# Heavy- and light-chain mutations in an antibody Fv against a DUF4325 domain-containing protein

The target is a DUF4325 domain-containing protein from *Clostridium bornimense*.

Target sequence: MVKLIVKNITGGNTSQDEATLLKQIIYENLEEYIELDFLGMDKIPSTFFFTLFSDLIYNKGRNFIIDKIKITNLKNPDAYNRMINGTNF

Starting antibody Fv, heavy and light chains: VH: EVQLVESGGGLVQPGGSLRLSCVASGLTFSKYSMSWVRQAPGKGLEWVSAIGRSFGTKYYSDSVKGRFTISRDSSMNTLYLQMDSLRVEDTAVYFCARLSLYRNYRLNIIHIAMDYWGQGTLVTVSS VL: QSVVTQPPSVSAAPGQKVTISCSGGSFKRPYFSVSWYQQLPGTAPKLLIYDNNKRPSGIPDRFSGSKSGTSATLDITGLQTGDEADYYCGTWGKPPSYYVFGGGTKLTVL

The structures are modelled, and the outcomes reported here rest on computed interface predictions, not on measured affinities. Residues are numbered sequentially along each chain shown.

## 1. Heavy R53N, heavy F55I, heavy R103L

The first mutant carries heavy R53N and F55I in CDR-H2 and heavy R103L in CDR-H3. Predicted affinity decreases sharply relative to the starting design, which remains the reference. In the reference, heavy R53 hydrogen-bonds to target E28 and N29, and heavy R103 forms a salt bridge with target E32. Heavy N53 keeps only packing against E28, and heavy L103 packs on target L4 instead. Heavy I55 still packs on target Y27, L30 and L56 but no longer reaches K60. The binder also shifts its pose, and heavy N108 loses its packing on target K3 and I5. A likely reason is the removal of two positive charges facing an acidic stretch of the target, though the mutations are not separated.

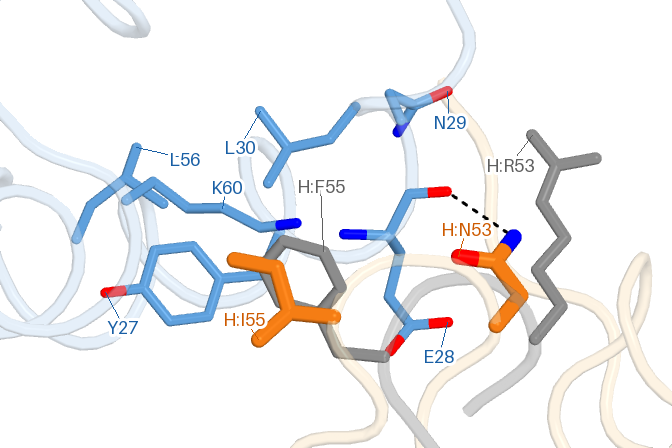
Heavy R53N and F55I beside target Y27, E28, N29, L30, L56 and K60, with the old side chains in gray, the new ones in orange and the target's residues in blue. Throughout, dashed lines are the polar contacts of just the one model drawn; the text counts only contacts that most of the models share.

## 2. Heavy S54L, heavy L107G

This mutant combines heavy S54L in CDR-H2 with heavy L107G in CDR-H3. It is a poorer predicted binder than the starting design, and neither mutation is carried forward. The side chain of heavy S54 hydrogen-bonds to the backbone of target Y27 and E28; heavy L54 instead packs on target L30 and E31. At heavy 107, the backbone hydrogen bond to target N8 disappears, and glycine comes only marginally close to V2. Heavy R53 gains a salt bridge with target E28, which evidently does not compensate. The loss probably reflects, in part, the exchange of a small polar side chain for an apolar one that cannot hydrogen-bond.

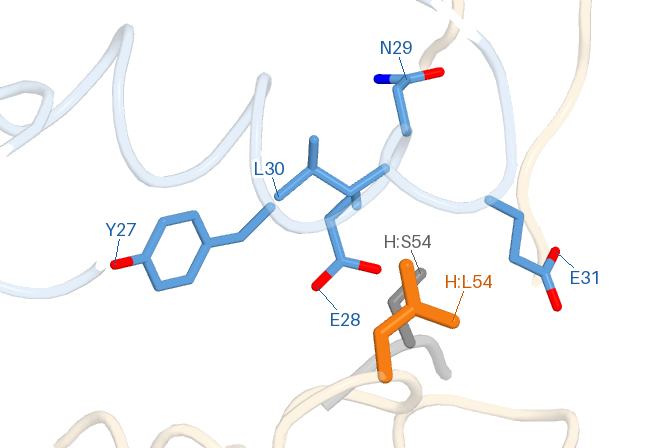
Heavy S54L beside target Y27, E28, N29, L30 and E31.

## 3. Heavy R103L, light P30E, light Y31Q

Heavy R103L returns here, joined by light P30E and Y31Q in CDR-L1. Predicted binding is reduced, and the starting design stays the reference. Light Y31 packs on target I9, L21 and I25 and pairs backbone to backbone with N8. Light Q31 gives up that packing, and its side chain hydrogen-bonds to the backbone of target K3 and I5. Light E30 still packs on N8 and takes over the backbone pairing with it. Heavy L103 packs on target V2, L4 and N29 but lacks the salt bridge with E32. The pose shifts as well. Polar glutamine is probably a poor substitute for an aromatic ring in this apolar pocket, although the other mutations may contribute.

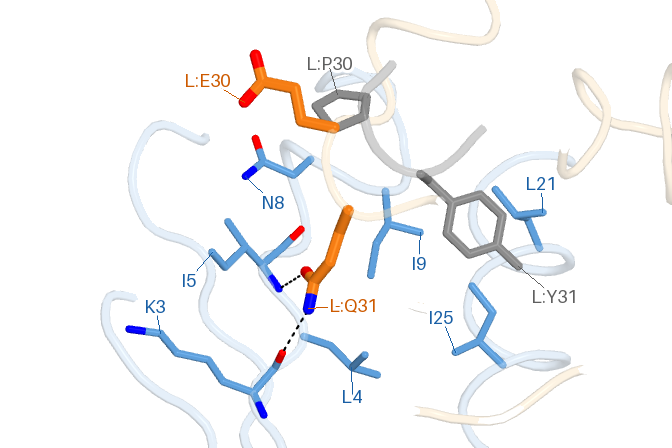
Light P30E and Y31Q beside target K3, L4, I5, N8, I9, L21 and I25.

## 4. Heavy G52R, heavy L107Y, light R29S

The mutations are heavy G52R in CDR-H2, heavy L107Y in CDR-H3 and light R29S in CDR-L1. This is a far poorer predicted binder, so the reference is unchanged. The model gives no dependable placement for the mutant, leaving no new contacts to interpret. What is at stake is clear from the reference: light R29 forms a salt bridge with target E18, hydrogen-bonds to the backbone of I9, and packs on T10 and G11. Heavy L107 contributes a backbone hydrogen bond to target N8, while heavy G52 lies at the edge of E28. Serine is short and uncharged, so loss of the pairing with E18 is a plausible factor, but not an isolated one.

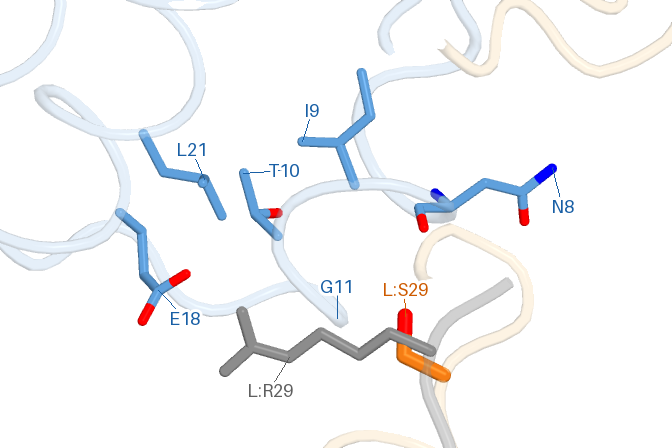
Light R29S, laid onto the earlier design's pose, beside target N8, I9, T10, G11, E18 and L21.

## 5. Heavy F29I, heavy S33T, heavy N108Y

Heavy F29I and S33T fall in CDR-H1, and heavy N108Y in CDR-H3. Predicted affinity increases, and this mutant becomes the reference with all three mutations. Heavy N108 packs on target K3 and I5 and pairs backbone to backbone with I5. Heavy Y108 preserves those contacts and also packs on L4. Heavy T33 retains the hydrogen bond to target E28 made by serine, and heavy residue 29 has no steady target contact in either form. The larger aromatic side chain at heavy 108 may account for the gain by covering more of the target strand, but the mutations are tested only together.

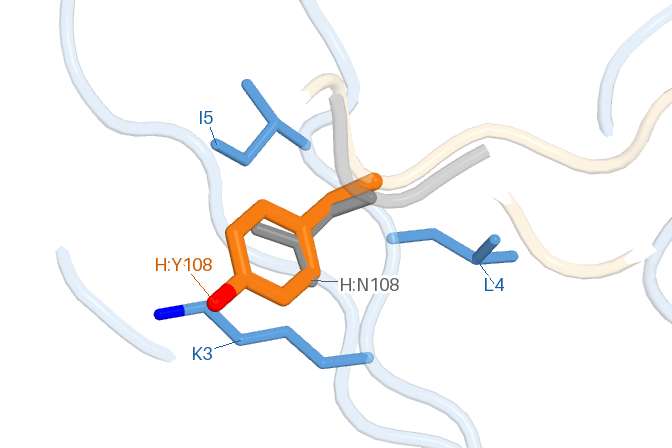
Heavy N108Y beside target K3, L4 and I5.

## 6. Heavy G52Y, heavy Y59N

Both mutations, heavy G52Y and heavy Y59N, lie in CDR-H2. Predicted binding is greatly reduced, and the reference stands. Heavy Y52 gains packing on target Y27, where glycine had only grazed E28. Heavy N59, by contrast, scarcely meets target Q24, against which tyrosine packs. Heavy R53 also loses its backbone hydrogen bond to E28, and light R29 loses its packing on I9. New contacts from light F32 to target L21 and from light Y98 to E28 do not offset the change. The smaller, non-aromatic asparagine probably leaves the surface around Q24 poorly covered, while the bulk added at heavy 52 may disturb its neighbor.

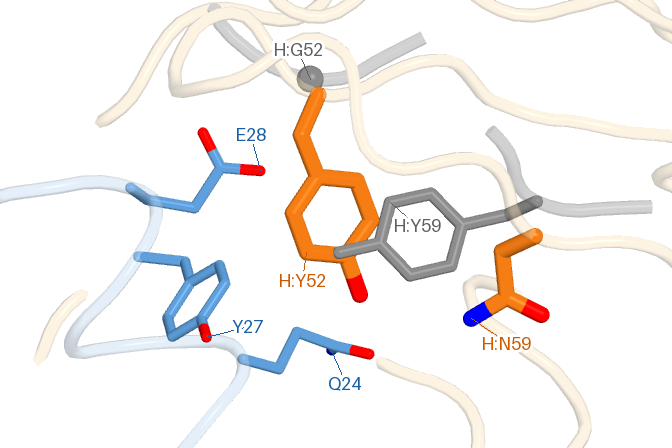
Heavy G52Y and Y59N beside target Q24, Y27 and E28.

## 7. Heavy T33D, heavy L101F, heavy Y108S

This mutant has heavy T33D in CDR-H1 with heavy L101F and Y108S in CDR-H3. It is a poorer predicted binder than the reference, which is retained. Heavy T33 hydrogen-bonds to target E28, whereas heavy D33 packs there with its negative charge close to another. Heavy F101 packs on E28, as leucine does, and adds N29. Heavy S108 still touches target K3, L4 and I5 and keeps the backbone pairing with I5, so the contacts at that position do not explain the loss. Repulsion between heavy D33 and target E28 is the most direct explanation available.

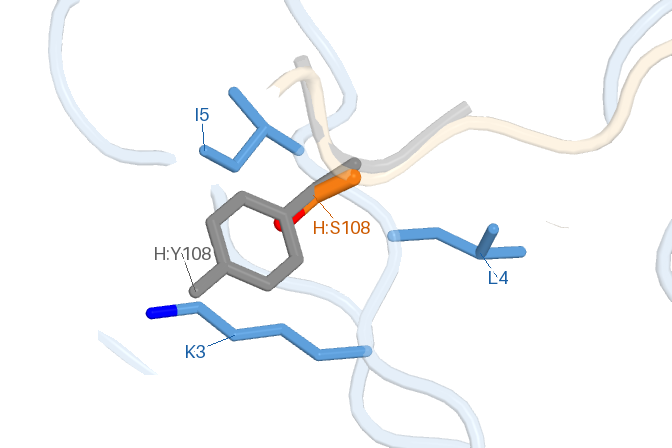
Heavy Y108S beside target K3, L4 and I5.

## 8. Heavy G52I, heavy T57K, heavy L107A

Heavy G52I and T57K alter CDR-H2, and heavy L107A alters CDR-H3. Predicted affinity falls by a large margin, and none of these mutations enters the reference. Heavy I52 packs on target E28, and heavy K57 packs on Y27 but brings its positive charge near target K23. Heavy A107 loses the backbone hydrogen bond to N8. Nearby, heavy R53 gives up its backbone hydrogen bond to E28, heavy F55 moves off Y27 and onto F64, and heavy Y108 no longer packs on L4. Like charges at heavy K57 and target K23 are one probable cost; the shares of the other mutations remain unknown.

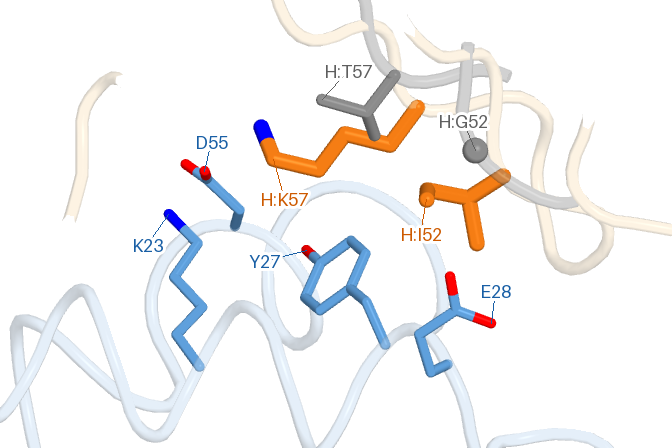
Heavy G52I and T57K beside target K23, Y27, E28 and D55.

## 9. Heavy L101S, heavy R103Y

Heavy L101S and heavy R103Y both sit in CDR-H3. The pair is a better predicted binder and becomes the reference, with the mutations from mutant 5 still in place. Heavy L101 packs on target E28, while heavy S101 makes only marginal contact with N29. Heavy R103 packs on V2 and hydrogen-bonds to the backbone of M1; heavy Y103 packs on V2 and K3 and hydrogen-bonds to the backbone of K3. Heavy Y59 gains a hydrogen bond to E28, as heavy T33 loses its own. Tyrosine offers both an aromatic surface and a polar group, which may suit the strand at V2 and K3, though heavy L101S could also contribute.

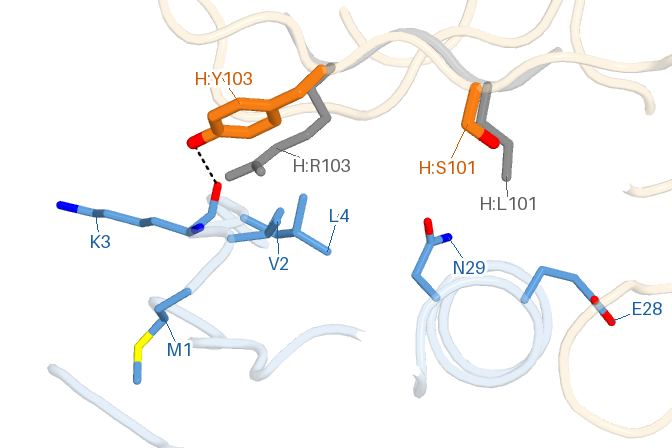
Heavy L101S and R103Y beside target M1, V2, K3, L4, E28 and N29.

## 10. Heavy S101R, light Y31W, light S33G

The mutations are heavy S101R in CDR-H3 and light Y31W and S33G in CDR-L1. Predicted binding is improved again, and all three join the reference. Heavy R101 hydrogen-bonds to target N29, which serine barely meets. Light W31 keeps the backbone pairing with N8 and the packing on I9 and I25; its contact with L21 is lost, but light F32 now packs there. Light residue 33 has no steady target contact before or after. Some contacts weaken: heavy R53 loses hydrogen bonds to E28 and N29, and heavy S54 loses the one to the backbone of Y27. The longer polar side chain at heavy 101 probably helps by reaching N29, but its effect is not isolated.

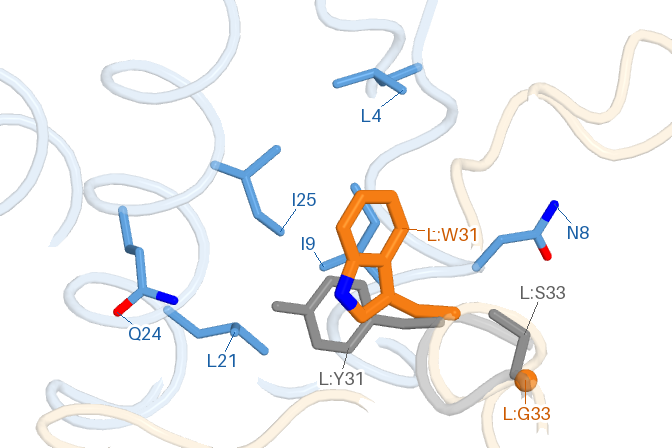
Light Y31W and S33G beside target L4, N8, I9, L21, Q24 and I25.

## 11. Heavy Y59F, light G93L, light P95T

Heavy Y59F in CDR-H2 is combined with light G93L and P95T in CDR-L3. This is a much poorer predicted binder, and the reference from mutant 10 remains. No reliable arrangement of the complex emerges, so only the contacts at risk can be described. Heavy Y59 packs on target Q24 and E28 and hydrogen-bonds to E28. Light P95 packs on T20, L21 and Q24, and light G93 lies at the margin of L21. Phenylalanine keeps the aromatic ring of heavy Y59 but lacks its hydroxyl, so loss of the hydrogen bond to E28 may contribute alongside the light-chain mutations.

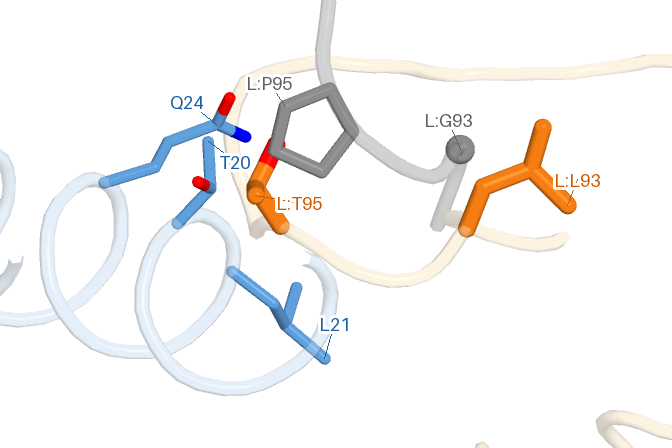
Light G93L and P95T, laid onto the earlier design's pose, beside target T20, L21 and Q24.

## 12. Heavy T33L, heavy F55K, heavy Y59R

Heavy T33L changes CDR-H1, while heavy F55K and Y59R change CDR-H2. Predicted affinity decreases strongly, and the reference is kept. Heavy F55 packs on target L30 and K60; heavy K55 leaves both and only skirts E31. Heavy R59 loses the packing on Q24 and E28 and the hydrogen bond to E28, retaining slight contact in that area. Heavy residue 33 sits at the edge of E28 in both forms. Replacing an aromatic side chain with a positively charged one near target K60 is probably unfavorable, and the loss at heavy 59 points the same way.

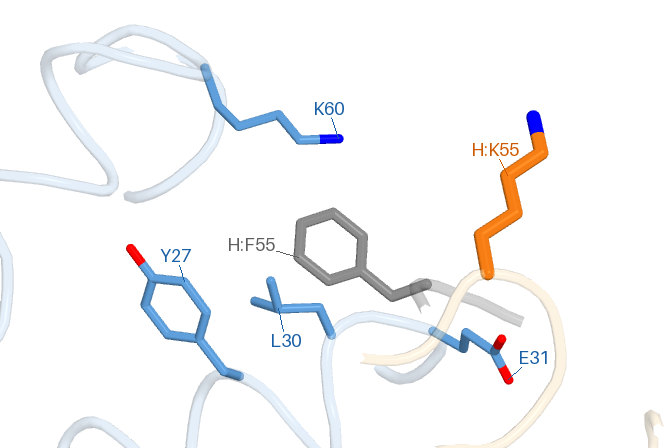
Heavy F55K beside target Y27, L30, E31 and K60.

## 13. Heavy S54R, heavy R101T, heavy Y108M

One mutation, heavy S54R, is in CDR-H2; heavy R101T and Y108M are in CDR-H3. Predicted binding is drastically reduced, leaving the reference as it is. The mutant's position on the target cannot be modelled with confidence. In the reference, heavy S54 has only slight contact with target E31, heavy R101 hydrogen-bonds to N29, and heavy Y108 packs on K3, L4 and I5 while pairing with the backbone of I5. Threonine is shorter than arginine and may fail to reach N29. The possible loss of aromatic packing at heavy 108 cannot be separated from this.

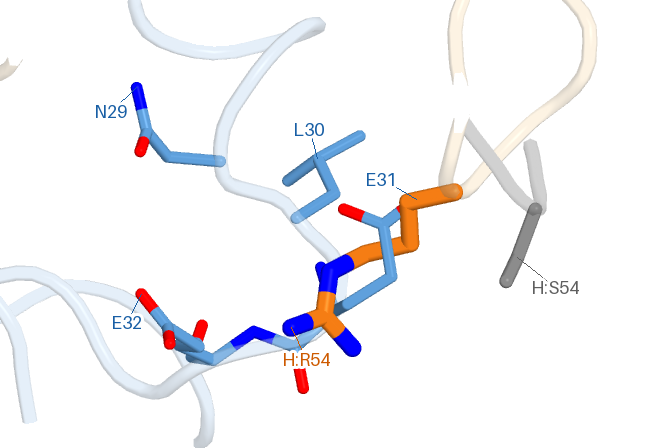
Heavy S54R, laid onto the earlier design's pose, beside target N29, L30, E31 and E32.

## 14. Heavy Y108E, light W31G

Heavy Y108E in CDR-H3 is paired with light W31G in CDR-L1. The result is a far poorer predicted binder, and the reference does not change. Heavy E108 packs only on target I5, losing K3, L4 and the backbone pairing with I5. Light G31 keeps its backbone pairing with N8 but no longer packs on I9 and I25. Losses spread to heavy Y59, which drops its contacts with E28, and to heavy L107, which drops its backbone hydrogen bond to N8. Both mutations remove a large aromatic side chain from an apolar part of the target, the probable reason for the decline.

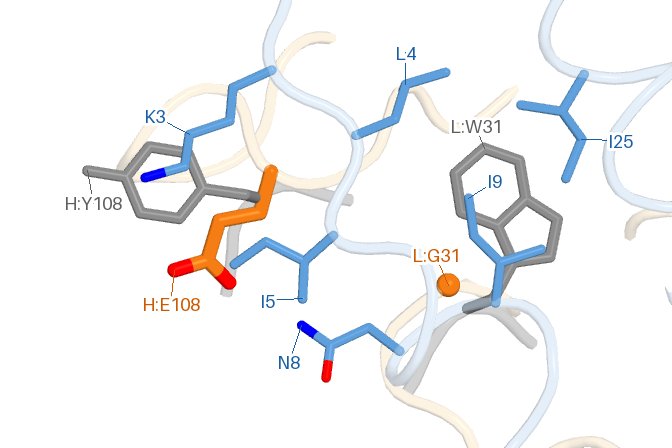
Heavy Y108E and light W31G beside target K3, L4, I5, N8, I9 and I25.

## 15. Heavy S54V, heavy L107N, heavy I110P

The mutations are heavy S54V in CDR-H2 and heavy L107N and I110P in CDR-H3. Predicted affinity drops heavily, and the reference is retained. Since no trustworthy pose is available, the mutant's own contacts are unknown. The reference has heavy L107 making a backbone hydrogen bond to target N8 and heavy I110 packing on L4, with heavy S54 just touching E31. These contacts do not show which mutation is responsible or why the decline is so large.

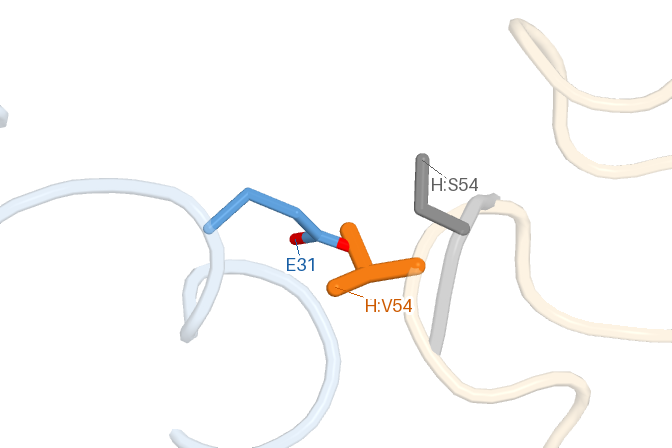
Heavy S54V, laid onto the earlier design's pose, beside target E31.

## 16. Heavy Y59R, light Y98D

Heavy Y59R in CDR-H2 is tested again, now with light Y98D in CDR-L3. Predicted binding is severely reduced, and neither mutation is adopted. In the reference, both tyrosines pack on target E28 and hydrogen-bond to it, and heavy Y59 also packs on Q24. The mutant cannot be placed confidently, so the fate of these contacts is unresolved. A negative charge at light 98 would probably be unwelcome beside E28, while arginine at heavy 59 gives up an aromatic ring. The combination does not divide the effect between them.

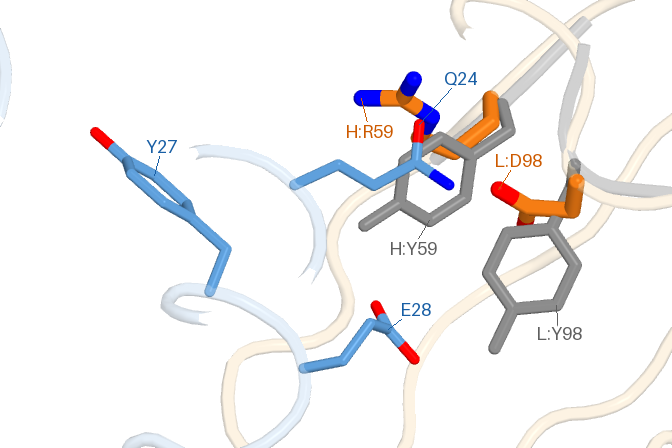
Heavy Y59R and light Y98D, laid onto the earlier design's pose, beside target Q24, Y27 and E28.

## 17. Heavy T33K, heavy Y108N, light P30R

This mutant contains heavy T33K in CDR-H1, heavy Y108N in CDR-H3 and light P30R in CDR-L1. It is a far poorer predicted binder than the reference, which stands. Heavy Y108N restores the residue of the starting design, removing the tyrosine that packs on target K3, L4 and I5. Light P30 packs on N8 in the reference, and heavy T33 only brushes E28. The modelled pose is too uncertain to show what replaces these contacts. Loss of the aromatic side chain at heavy 108 is a plausible contributor, but the result cannot be assigned to it alone.

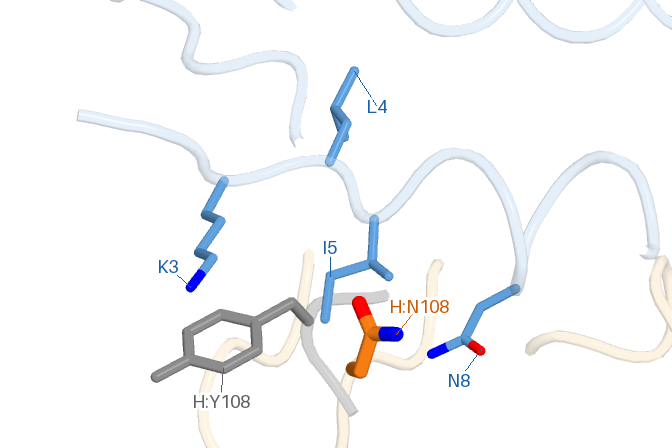
Heavy Y108N beside target K3, L4, I5 and N8.

## 18. Heavy S54F, light R29Q

Heavy S54F in CDR-H2 accompanies light R29Q in CDR-L1. Predicted affinity decreases markedly, and the reference remains unchanged. Heavy F54 packs on target T20 and L21 and makes a backbone hydrogen bond to D17, in place of slight contact with E31. Light Q29 has no steady target contact, so the salt bridge with E18, the hydrogen bond to the backbone of I9 and the packing on T10 and G11 are all gone. The pose shifts, and heavy Y59 and light Y98 lose their hydrogen bonds to E28. Glutamine is uncharged and cannot replace the salt bridge, a probable part of the loss.

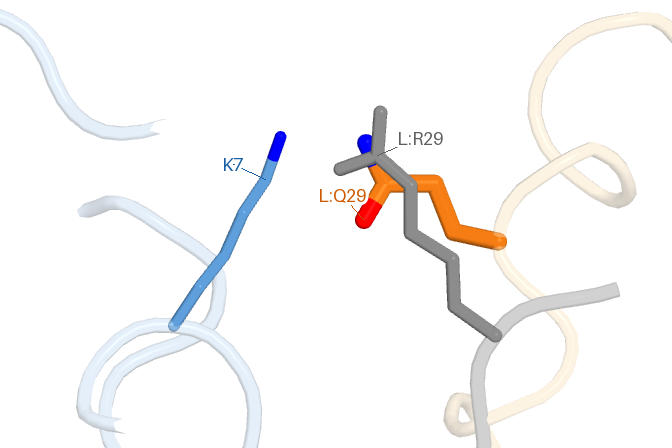
Light R29Q beside target K7, with the old binder laid onto the new pose.

## Overall best design

Mutant 10 is the overall best, and its predicted binding is far better than that of the starting design. It carries heavy F29I, S33T, L101R, R103Y and N108Y, with light Y31W and S33G.

Final antibody Fv, heavy and light chains: VH: EVQLVESGGGLVQPGGSLRLSCVASGLTISKYTMSWVRQAPGKGLEWVSAIGRSFGTKYYSDSVKGRFTISRDSSMNTLYLQMDSLRVEDTAVYFCARLSRYYNYRLYIIHIAMDYWGQGTLVTVSS VL: QSVVTQPPSVSAAPGQKVTISCSGGSFKRPWFGVSWYQQLPGTAPKLLIYDNNKRPSGIPDRFSGSKSGTSATLDITGLQTGDEADYYCGTWGKPPSYYVFGGGTKLTVL

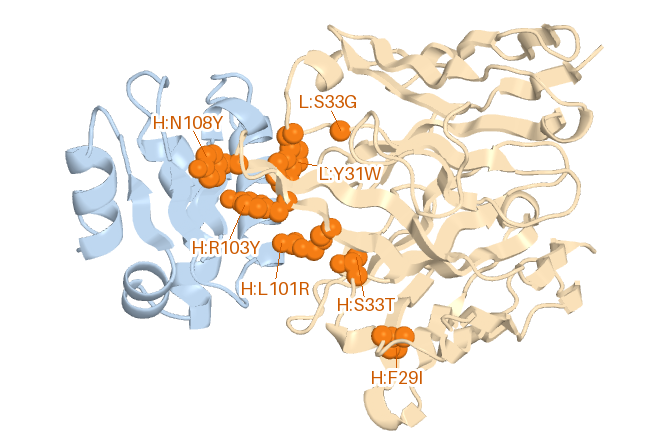
The whole final complex, with the target in pale blue, the binder in pale orange and the side chains that differ from the start as orange spheres.

## What this target wants from a binder

The predictions favor aromatic side chains against the target's apolar strand and helix surfaces. Heavy Y108 covers K3, L4 and I5, and light W31 packs on I9 and I25. Serine, methionine, glutamate and asparagine at heavy 108 all accompany losses, as do glutamine and glycine at light 31. Heavy Y103 adds contact with K3. Heavy F55 packs on L30 and K60, and neither isoleucine nor lysine proves a successful replacement in the combinations tried.

Around E28, the predictions favor tyrosine at heavy 59 and light 98, where an aromatic ring and a hydrogen bond occur together. A negative charge near E28 is best avoided. Arginine suits light 29, opposite E18; serine and glutamine there both accompany large losses. Arginine also seems useful at heavy 53, near E28 and E31, and at heavy 101, where it reaches N29.

Small residues look safest at heavy 52 and 54: every larger replacement tried accompanies a loss, even though the final design uses heavy S54 for little direct contact. At heavy 107, leucine is favored over glycine, tyrosine, alanine and asparagine, although its recorded contact with N8 comes from the backbone. Light P30 and P95 are also best kept on present evidence.

Most of these lessons come from combined mutations, so they are guides to what the predictions favor, not isolated effects.